Q: The target is a GntR family transcriptional regulator from Acetobacteraceae: MSTPQKTRLVSRSISDQLYDVLREQILNGEVGEGEPIRQDGIAAAFEISKIPVREALVRLQQDGLVSLHPKRGFFVTPLTRKEAEDVFHLRLLIEPEATALGAQSATEEDAKKAQACLEELESAVARQDPRRGVYNRLFHLALVQPAAGPTTIHVLTLLNVTADRYVRFHMHMQDIDTRANQEHRELMACWLAGNKREIEKLMRKHIQTTLDDLRGALK

The starting binder is a nanobody: DVQLVESGGGLVQAGGSLRLSCAASGFTFSNYAMYWGRQAPGKGREWVSGIAANGDLTAYASSVKGRFTISRDNAKNTLYLQMNNLKPEDTALYYCARRSGGFTRPNAIYWGQGTQVTVSS

The predicted pose of the binder on its target:
């Protein structure tokens, strides 16, 4: 018999655990985009009721990963060029400046956190962790956080979760990992040095290069 | 019963071209992103190219970018890989692939049987 942790995490609800599992499957492209999500199939497979299944799907809808159609039910939101370009162009407008402002406001503790996030990301890449997109988002948000207001954090989190899905489509091609690691190291060095203009340049390059890879443009 | 059947492999001289096909059945092809992978002798399997369900996004490994073109015909349930300027290092068994078929089978990948491509120097 275990004493329950009376802490925060304590007993993660079934819907929280299910949300995490389903989110990762969507981000990895494991679910068909035009098929209705069968709540009863999920409930049966996990041996749970439909209530936590619907709760998890509503949260996924709030993330933009799932869409509810009034007569057809829940569907996985499709991957499209239009959405990829929209998300990445918004990132290009906001993220370089937000990252540079983070460096200007960063304390020594903020810098230690960002460095730790980078090391965790590099470790996840080295072990080929299927969740390395999570570590990527945490690293980039750690660079923004020291100066960002709550609205900026919310918008960039939404953009980066959506972008993660498109990046995971591409990260199955192994060479992105090597280039991205190098770009992250250059960015971290500039961020620690506080060179606003160079930080913005590196962030724009980093985001634009990822978008160019997603386009699959023949040069 | 997801089925992926590759064809179009063969022996070709360096600098030559081949077009691979993958016939898909047992699922709604137009709902899924599709991928090509390959496995060279004595090496692990690697991803080569991917294409979104509607065909409007593509991705390529750096070793094939500019030489290979992925495409799909959703009306024919067929995935293609046009391979140009082939090099001896492109010699491999080529597979088409789909990621798993739903929330109940995490991390599974459906692979075809593969088609052999051999590039002579």
């Amino acid at each position: 018999m275990s004493t329950p942790q009376k802490t925060r995490l304590v007993s993660r609800s079934i819907s929280d655990q299910l949300y995490d599992v389903l989110r990762e499957q969507i981000l990895n492209g494991e679910v068909g985009e035009g098929e209705p999500i069968r709540q009863d199939g999920i409930a049966a497979a996990f041996e749970i009721s439909k209530i936590p299944v619907r709760e998890a799907l509503v949260r996924l809808q709030q993330d933009g990963l799932v869409s509810l159609h009034p007569k057809r039910g829940f569907f996985v939101t499709p991957l499209t060029r239009k959405e990829a370009e929209d998300v990445f162009h918004l990132r290009l407008l906001i993220e370089p400046e937000a990252t540079a402002l983070g460096a200007q406001s960063a304390t020594e503790e903020d810098a230690k956190k960002a460095q730790a996030c980078l090391e965790e990301l590099e470790s996840a890449v080295a072990r080929q962790d299927p969740r390395r997109g999570v570590y990527n988002r945490l690293f980039h948000l750690a660079l923004v956080q020291p100066a960002a207001g709550p609205t900026t954090i919310h918008v960039l989190t939404l953009l980066n979760v959506t972008a993660d899905r498109y990046v995971r489509f591409h990260m199955h091609m192994q060479d992105i990992d090597t280039r991205a690691n190098q770009e992250h190291r250059e960015l971290m060095a500039c961020w620690l040095a506080g060179n606003k203009r160079e930080i913005e340049k590196l962030m724009r390059k980093h985001i634009q290069t990822t978008l160019d890879d997603l386009r699959g443009a023949l040069k | 019963d997801v089925q992926l059947v590759e064809s179009g492999g063969g022996l070709v001289q360096a600098g030559g071209s081949l077009r691979l096909s993958c016939a898909a059945s047992g699922f709604t092809f137009s709902n899924y992103a599709m991928y090509w992978g390959r496995q060279a002798p004595g090496k692990g399997r690697e991803w080569v190219s991917g294409i979104a369900a509607n065909g409007d996004l593509t991705a390529y490994a750096s070793s094939v970018k500019g030489r290979f073109t992925i495409s799909r015909d959703n009306a024919k349930n067929t995935l293609y890989l046009q391979m140009n300027n082939l090099k001896p290092e492109d010699t491999a068994l080529y597979y088409c692939a789909r990621r798993s078929g739903g929330f109940t089978r995490p991390n599974a990948i459906y692979w075809g049987q593969g088609t052999q491509v051999t590039v002579s120097s």

A: The structures and binding effects that follow are all predictions, so they may be mistaken.

Q: True or false: with aspartate in place of Tyr35, the binder is no longer predicted to bind as well as the starting design.

A: True, it is predicted to bind less well. Tyr35, in CDR1, rests against the target's Phe169 and Met173, and a short, charged side chain probably suits that nonpolar patch poorly. The aspartate design has no reliable modelled pose, so the start remains the running best.

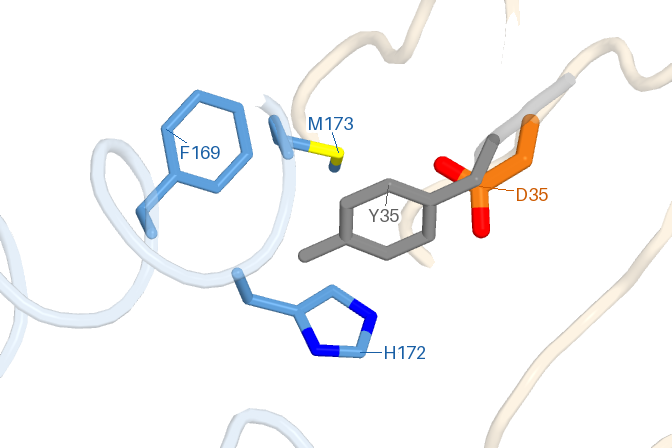
Aspartate in place of Tyr35, with the old side chain gray, the new one orange, and target residues Phe169, His172 and Met173 blue. Each close-up shows one of several predicted models, with close polar atoms joined by dashes; only those that persist from model to model count as bonds in the text.

Q: How's predicted binding affected by leucine in place of Phe103?

A: It isn't, really, and Phe103 stays. This CDR3 ring sits among the target's Leu22, Gln25, Ile26, Val31, Ile37 and Ile42. Leucine, also hydrophobic, reaches all but Ile26 and keeps the backbone hydrogen bond to Gln25. Elsewhere, binder Asp56 gains a salt bridge with target Arg81, while binder Arg99 leaves target Gly29.

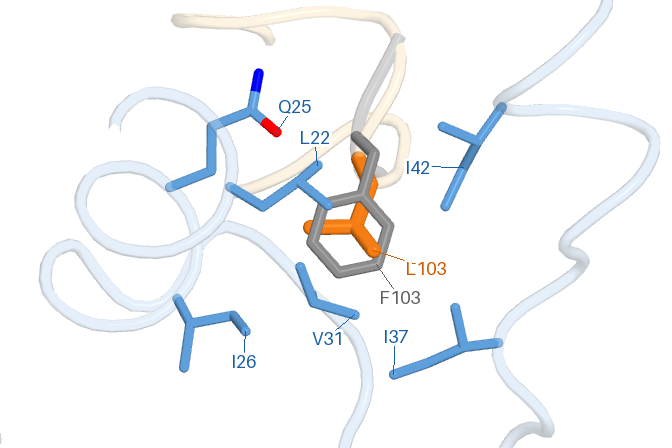
Leucine in place of Phe103, with target Leu22, Gln25, Ile26, Val31, Ile37 and Ile42.

Q: Is the design with isoleucine in place of Leu57 a poorer predicted binder than the running best?

A: No, it is a better one, and becomes the running best. Leu57, in CDR2, touches the target's Arg81, Tyr166 and Phe169. Isoleucine keeps both aromatic partners and trades Arg81 for Leu79, Thr80 and Leu218. Branching nearer the backbone may fit this largely nonpolar surface better, and binder Thr58 gains a backbone hydrogen bond with target Ala217.

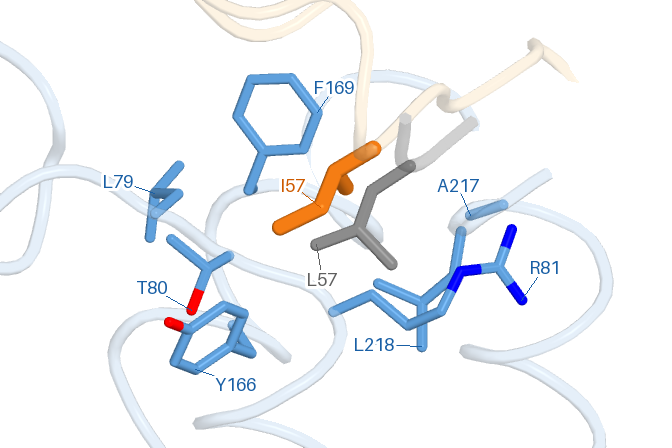
Isoleucine in place of Leu57, with target Leu79, Thr80, Arg81, Tyr166, Phe169 and Leu218.

Q: True or false: with arginine in place of Gly50 and aspartate in place of Ser100, predicted binding falls below the running best.

A: True, it falls, and neither is kept. Gly50, in CDR2, only grazes the target. Arginine hydrogen-bonds to the backbone of target Arg168 and Phe169 and lies against Phe169, which binder Tyr35 stops touching. In CDR3, Ser100 brushes target Glu30, Val31 and Gly32, whereas aspartate finds no lasting contact. Crowding of Tyr35 or repulsion from Glu30 could be responsible.

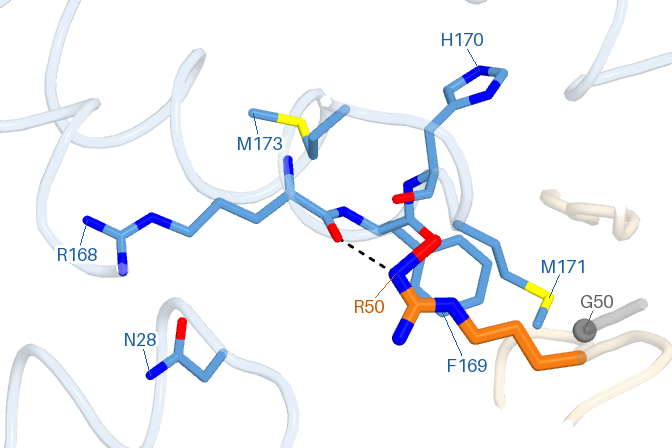
Arginine in place of Gly50, with target Arg168, Phe169 and Met173.

Q: How's modelled binding affected by glutamate in place of Asp56 together with glycine in place of Asn107?

A: Positively, and both carry forward. In CDR2, glutamate keeps aspartate's contact with target Thr80 and its hydrogen bond to the Arg81 backbone, though it no longer packs against Arg81. In CDR3, Asn107 hardly reaches target Glu30 in the previous best, while glycine's backbone hydrogen-bonds to it. Binder Asn54 also gains a hydrogen bond to the backbone of target Leu79. Either mutation, or both, could account for the gain.

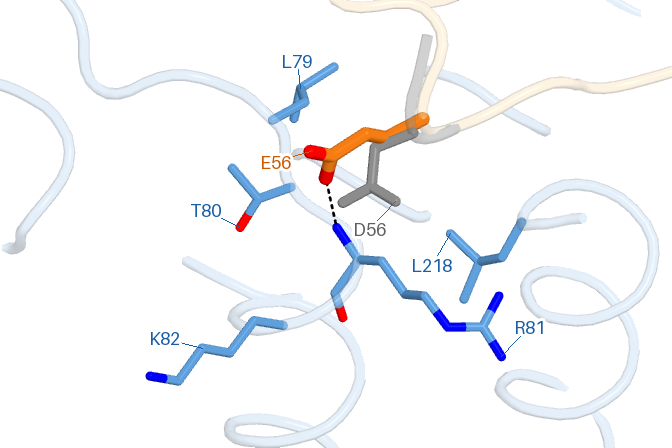
Glutamate in place of Asp56, with target Leu79, Thr80 and Arg81.

Q: Is the design with phenylalanine in place of Tyr32 and tryptophan in place of Arg99 expected to be a poorer binder than the running best?

A: Yes, a poorer one, so both are dropped. Tyr32, in CDR1, lies against target Gly32, while phenylalanine only skims target Glu35. Arg99, in CDR3, now touches and hydrogen-bonds to target His172, which tryptophan scarcely meets. Binder Ser100 and Gly102 also lose contacts with target Glu30. Both mutations remove polar groups, which may matter, but their effects can't be separated.

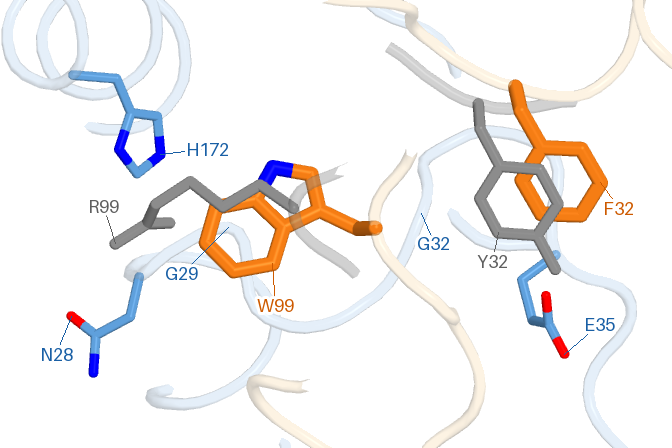
Phenylalanine in place of Tyr32 and tryptophan in place of Arg99, with target Gly29, Gly32, Glu35 and His172.

Q: True or false: with valine in place of Thr104, the binder is no longer expected to match the running best.

A: False; it is predicted to bind about as well, and Thr104 stays. Both similarly shaped side chains rest on target Ala45 from CDR3, suggesting that threonine's hydroxyl matters little. New contacts from binder Asn31 and Tyr32 to target Glu35 bring no clear benefit.

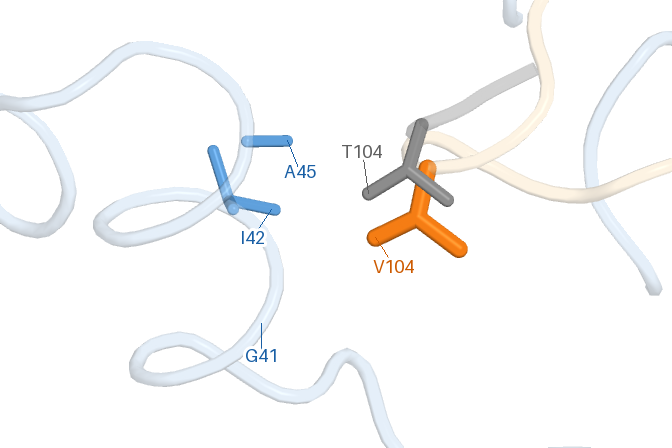
Valine in place of Thr104, with target Gly41, Ile42 and Ala45.

Q: How's predicted binding affected by serine in place of Tyr35?

A: Negatively, by a wide margin, so tyrosine stays. The serine design can't be placed on the target with confidence. Serine has a hydroxyl too, but is presumably much too short to replace the ring against target Phe169 and Met173.

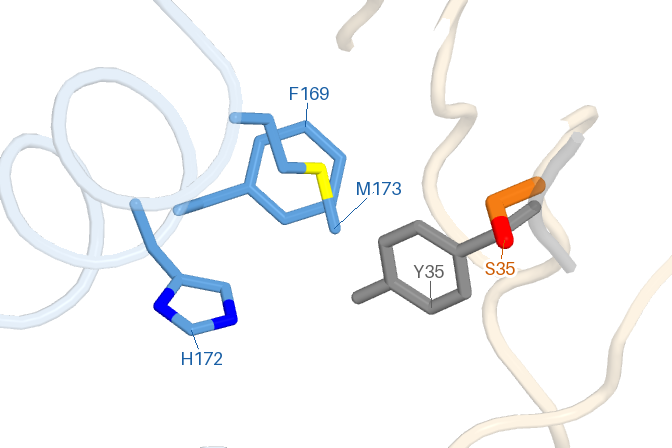
Serine in place of Tyr35, with target Phe169, His172 and Met173.

Q: Is the design with threonine in place of Tyr32 a poorer predicted binder than the running best?

A: Yes, a poorer one, and it is set aside. Tyrosine reaches target Gly32, but the shorter threonine makes no stable contact. Binder Arg99 also stops packing against target His172, and binder Ser100 and Gly102 lose contacts with target Glu30, so this CDR1 position may help seat CDR3.

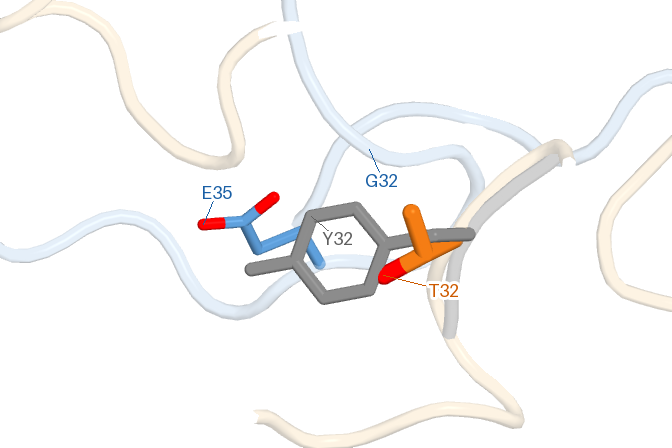
Threonine in place of Tyr32, with target Gly32 and Glu35.

Q: True or false: with phenylalanine in place of Tyr35, modelled binding is weaker than in the running best.

A: True, far weaker, and Tyr35 is retained. Only the hydroxyl is removed, yet the ring no longer settles against target Phe169 and Met173. Binder Ala59, Arg99 and Ser100 also lose their packing against target Met173, His172 and Glu30, respectively. The hydroxyl may help position the ring, though the contacts show no hydrogen bond from it to the target.

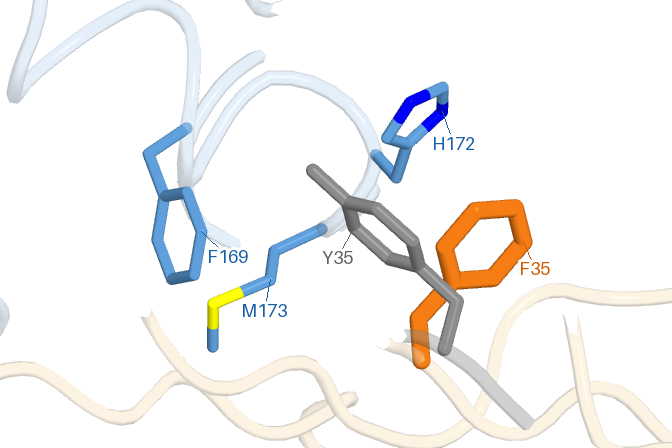
Phenylalanine in place of Tyr35, with target Phe169, His172 and Met173.

Q: How's computed binding affected by histidine in place of Tyr32?

A: Positively, making this the running best. Histidine keeps the contact with target Gly32 and hydrogen-bonds to target Glu35, as tyrosine does in the starting design but not in the previous best. Binder Asn31 also comes to rest on Glu35. A compact ring with hydrogen-bonding nitrogens seems well sized to meet both target residues.

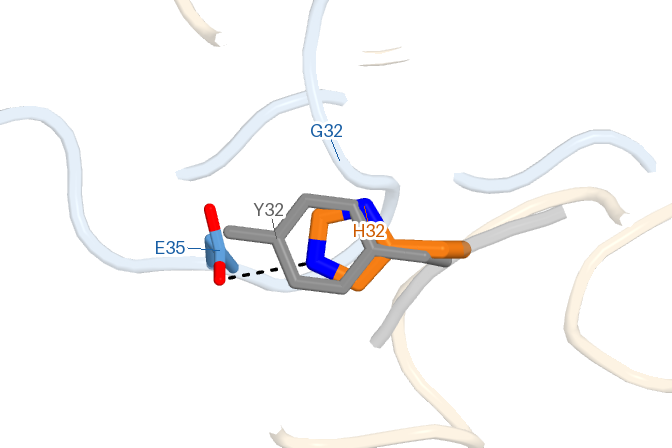
Histidine in place of Tyr32, with target Gly32 and Glu35.

Q: On this running best, does leucine in place of Phe103 make a poorer predicted binder?

A: Yes, a far poorer one, so Phe103 stays. Leucine keeps the backbone hydrogen bond to target Gln25 but now misses both Ile26 and Ile37, and binder Asn31 loses target Glu35. The smaller side chain probably underfills the hydrophobic pocket here. Since the same mutation is about neutral in the starting design, its cost appears to depend on the rest of the binder.

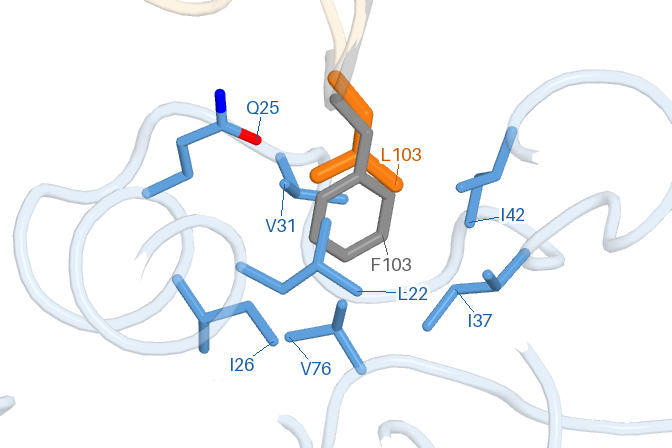
Leucine in place of Phe103, with target Leu22, Gln25, Ile26, Val31, Ile37, Ile42 and Val76.

Q: True or false: with tryptophan in place of Gly101 and asparagine in place of Gly107, the binder is predicted to trail the running best.

A: True, by a long way, and both glycines stay. Each hydrogen-bonds to target Glu30 through its backbone, while the mutated design has no trustworthy pose. CDR3 may need glycine's small size or flexibility to approach so closely, but neither mutation is examined alone.

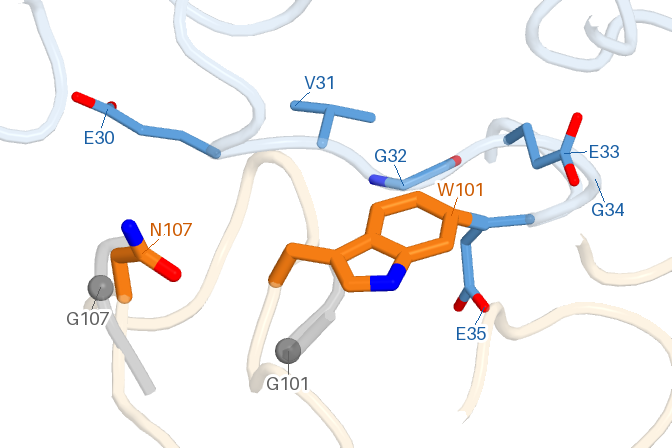
Tryptophan in place of Gly101 and asparagine in place of Gly107, with target Glu30 through Glu35.

Q: How's predicted binding affected by alanine in place of Ser100?

A: Very negatively, so serine remains. Ser100 lies against target Glu30 and Val31, and alanine holds neither. Binder Gly101 loses its backbone hydrogen bond with Glu30, while binder Ala59 and Arg99 stop packing against target His170 and His172, respectively. Serine's hydroxyl may help keep the loop in shape.

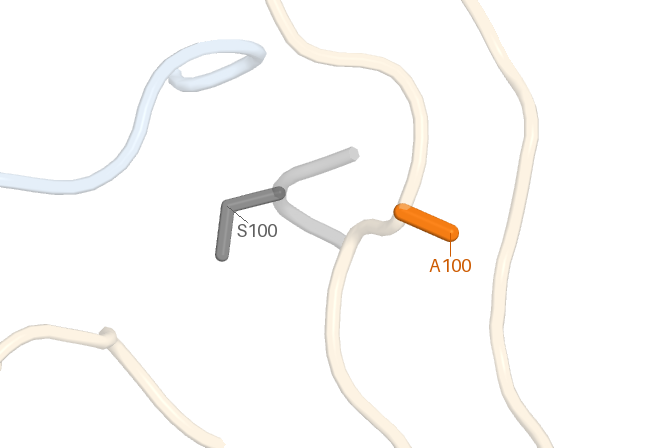
Alanine in place of Ser100, with the old binder laid onto the new pose.

Q: Is the design with proline in place of Ser100 expected to be a poorer binder than the running best?

A: Yes, much poorer, and it isn't kept. Proline loses target Val31 and only brushes Glu30. Binder Gly101 again loses its bond with Glu30, and binder His32 and Arg99 lose their packing against target Gly32 and His172. A new backbone hydrogen bond between binder Ala61 and target Met173 doesn't compensate. Like alanine, proline lacks the hydroxyl, and its rigid ring may also distort the loop.

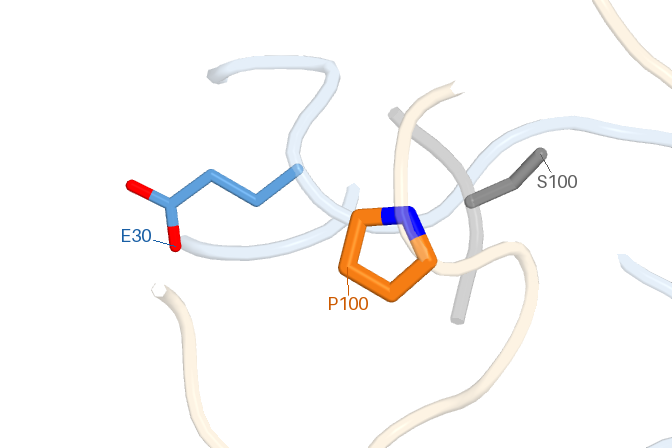
Proline in place of Ser100, with target Glu30 and the old binder laid onto the new pose.

Q: True or false: with asparagine in place of His32, predicted binding drops below the running best.

A: True, it drops sharply, and His32 stays. Asparagine keeps neither the contact with target Gly32 nor the hydrogen bond to Glu35, and binder Asn31, Arg99 and Ser100 lose contacts too. As with threonine, polarity without a ring's reach appears insufficient.

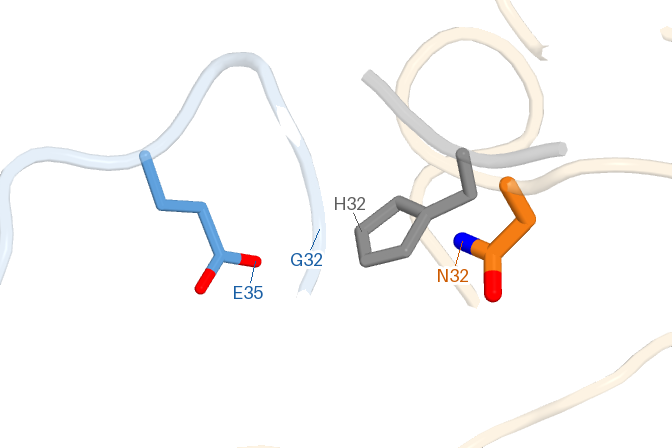
Asparagine in place of His32, with target Gly32 and Glu35.

Q: How's modelled binding affected by valine in place of Ile57?

A: Hardly at all, so Ile57 stays. In the running best, isoleucine touches target Leu79, Thr80, Arg81, Tyr166 and Phe169. Valine gives up Arg81 and Tyr166 but picks up Leu218, and binder Thr58 gains a hydrogen bond to the backbone of target Ala217. Both side chains branch next to the backbone, which may matter more here than length.

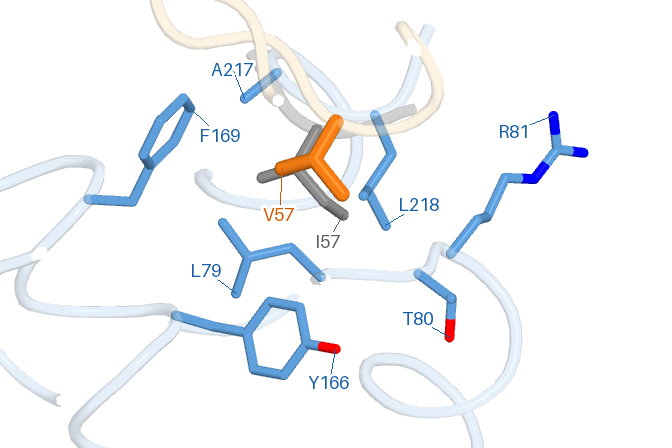
Valine in place of Ile57, with target Leu79, Thr80, Arg81, Tyr166, Phe169 and Leu218.

Q: Which design is best overall?

A: The one with histidine in place of Tyr32, glutamate in place of Asp56, isoleucine in place of Leu57 and glycine in place of Asn107. It is predicted to bind far better than the start, with a confidently modelled interface.

Its sequence is: DVQLVESGGGLVQAGGSLRLSCAASGFTFSNHAMYWGRQAPGKGREWVSGIAANGEITAYASSVKGRFTISRDNAKNTLYLQMNNLKPEDTALYYCARRSGGFTRPGAIYWGQGTQVTVSS

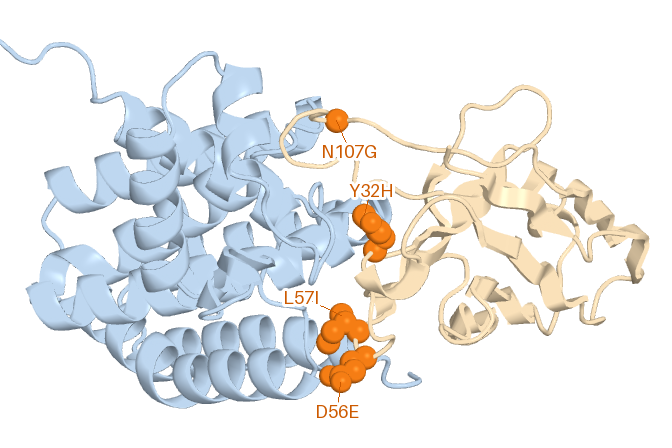
The whole final complex, with the target pale blue, the binder pale orange and the side chains that differ from the start as orange spheres.

Q: What does this target want from a binder?

A: In CDR3, the predictions favor phenylalanine at 103, filling the hydrophobic pocket around target Leu22, Ile26, Ile37 and Ile42. They favor small residues beside target Glu30, namely Ser100 and glycines at 101, 102 and 107 that hydrogen-bond through their backbones. Binder Arg99 reaches target His172, and position 104 accepts threonine or valine.

In CDR1, they favor tyrosine at 35, with both ring and hydroxyl, against target Phe169 and Met173, and histidine at 32 to meet target Gly32 and Glu35. In CDR2, they favor isoleucine or valine at 57, with polar side chains at 54 and 56 bonding to the target's backbone, although Glu56 is supported only together with Gly107.

The predictions argue against replacing Tyr35 or Ser100, even conservatively, against short polar residues at 32, and against shrinking Phe103. Bulky residues at 50 and 101 and tryptophan at 99 also look risky, though each appears only alongside another mutation.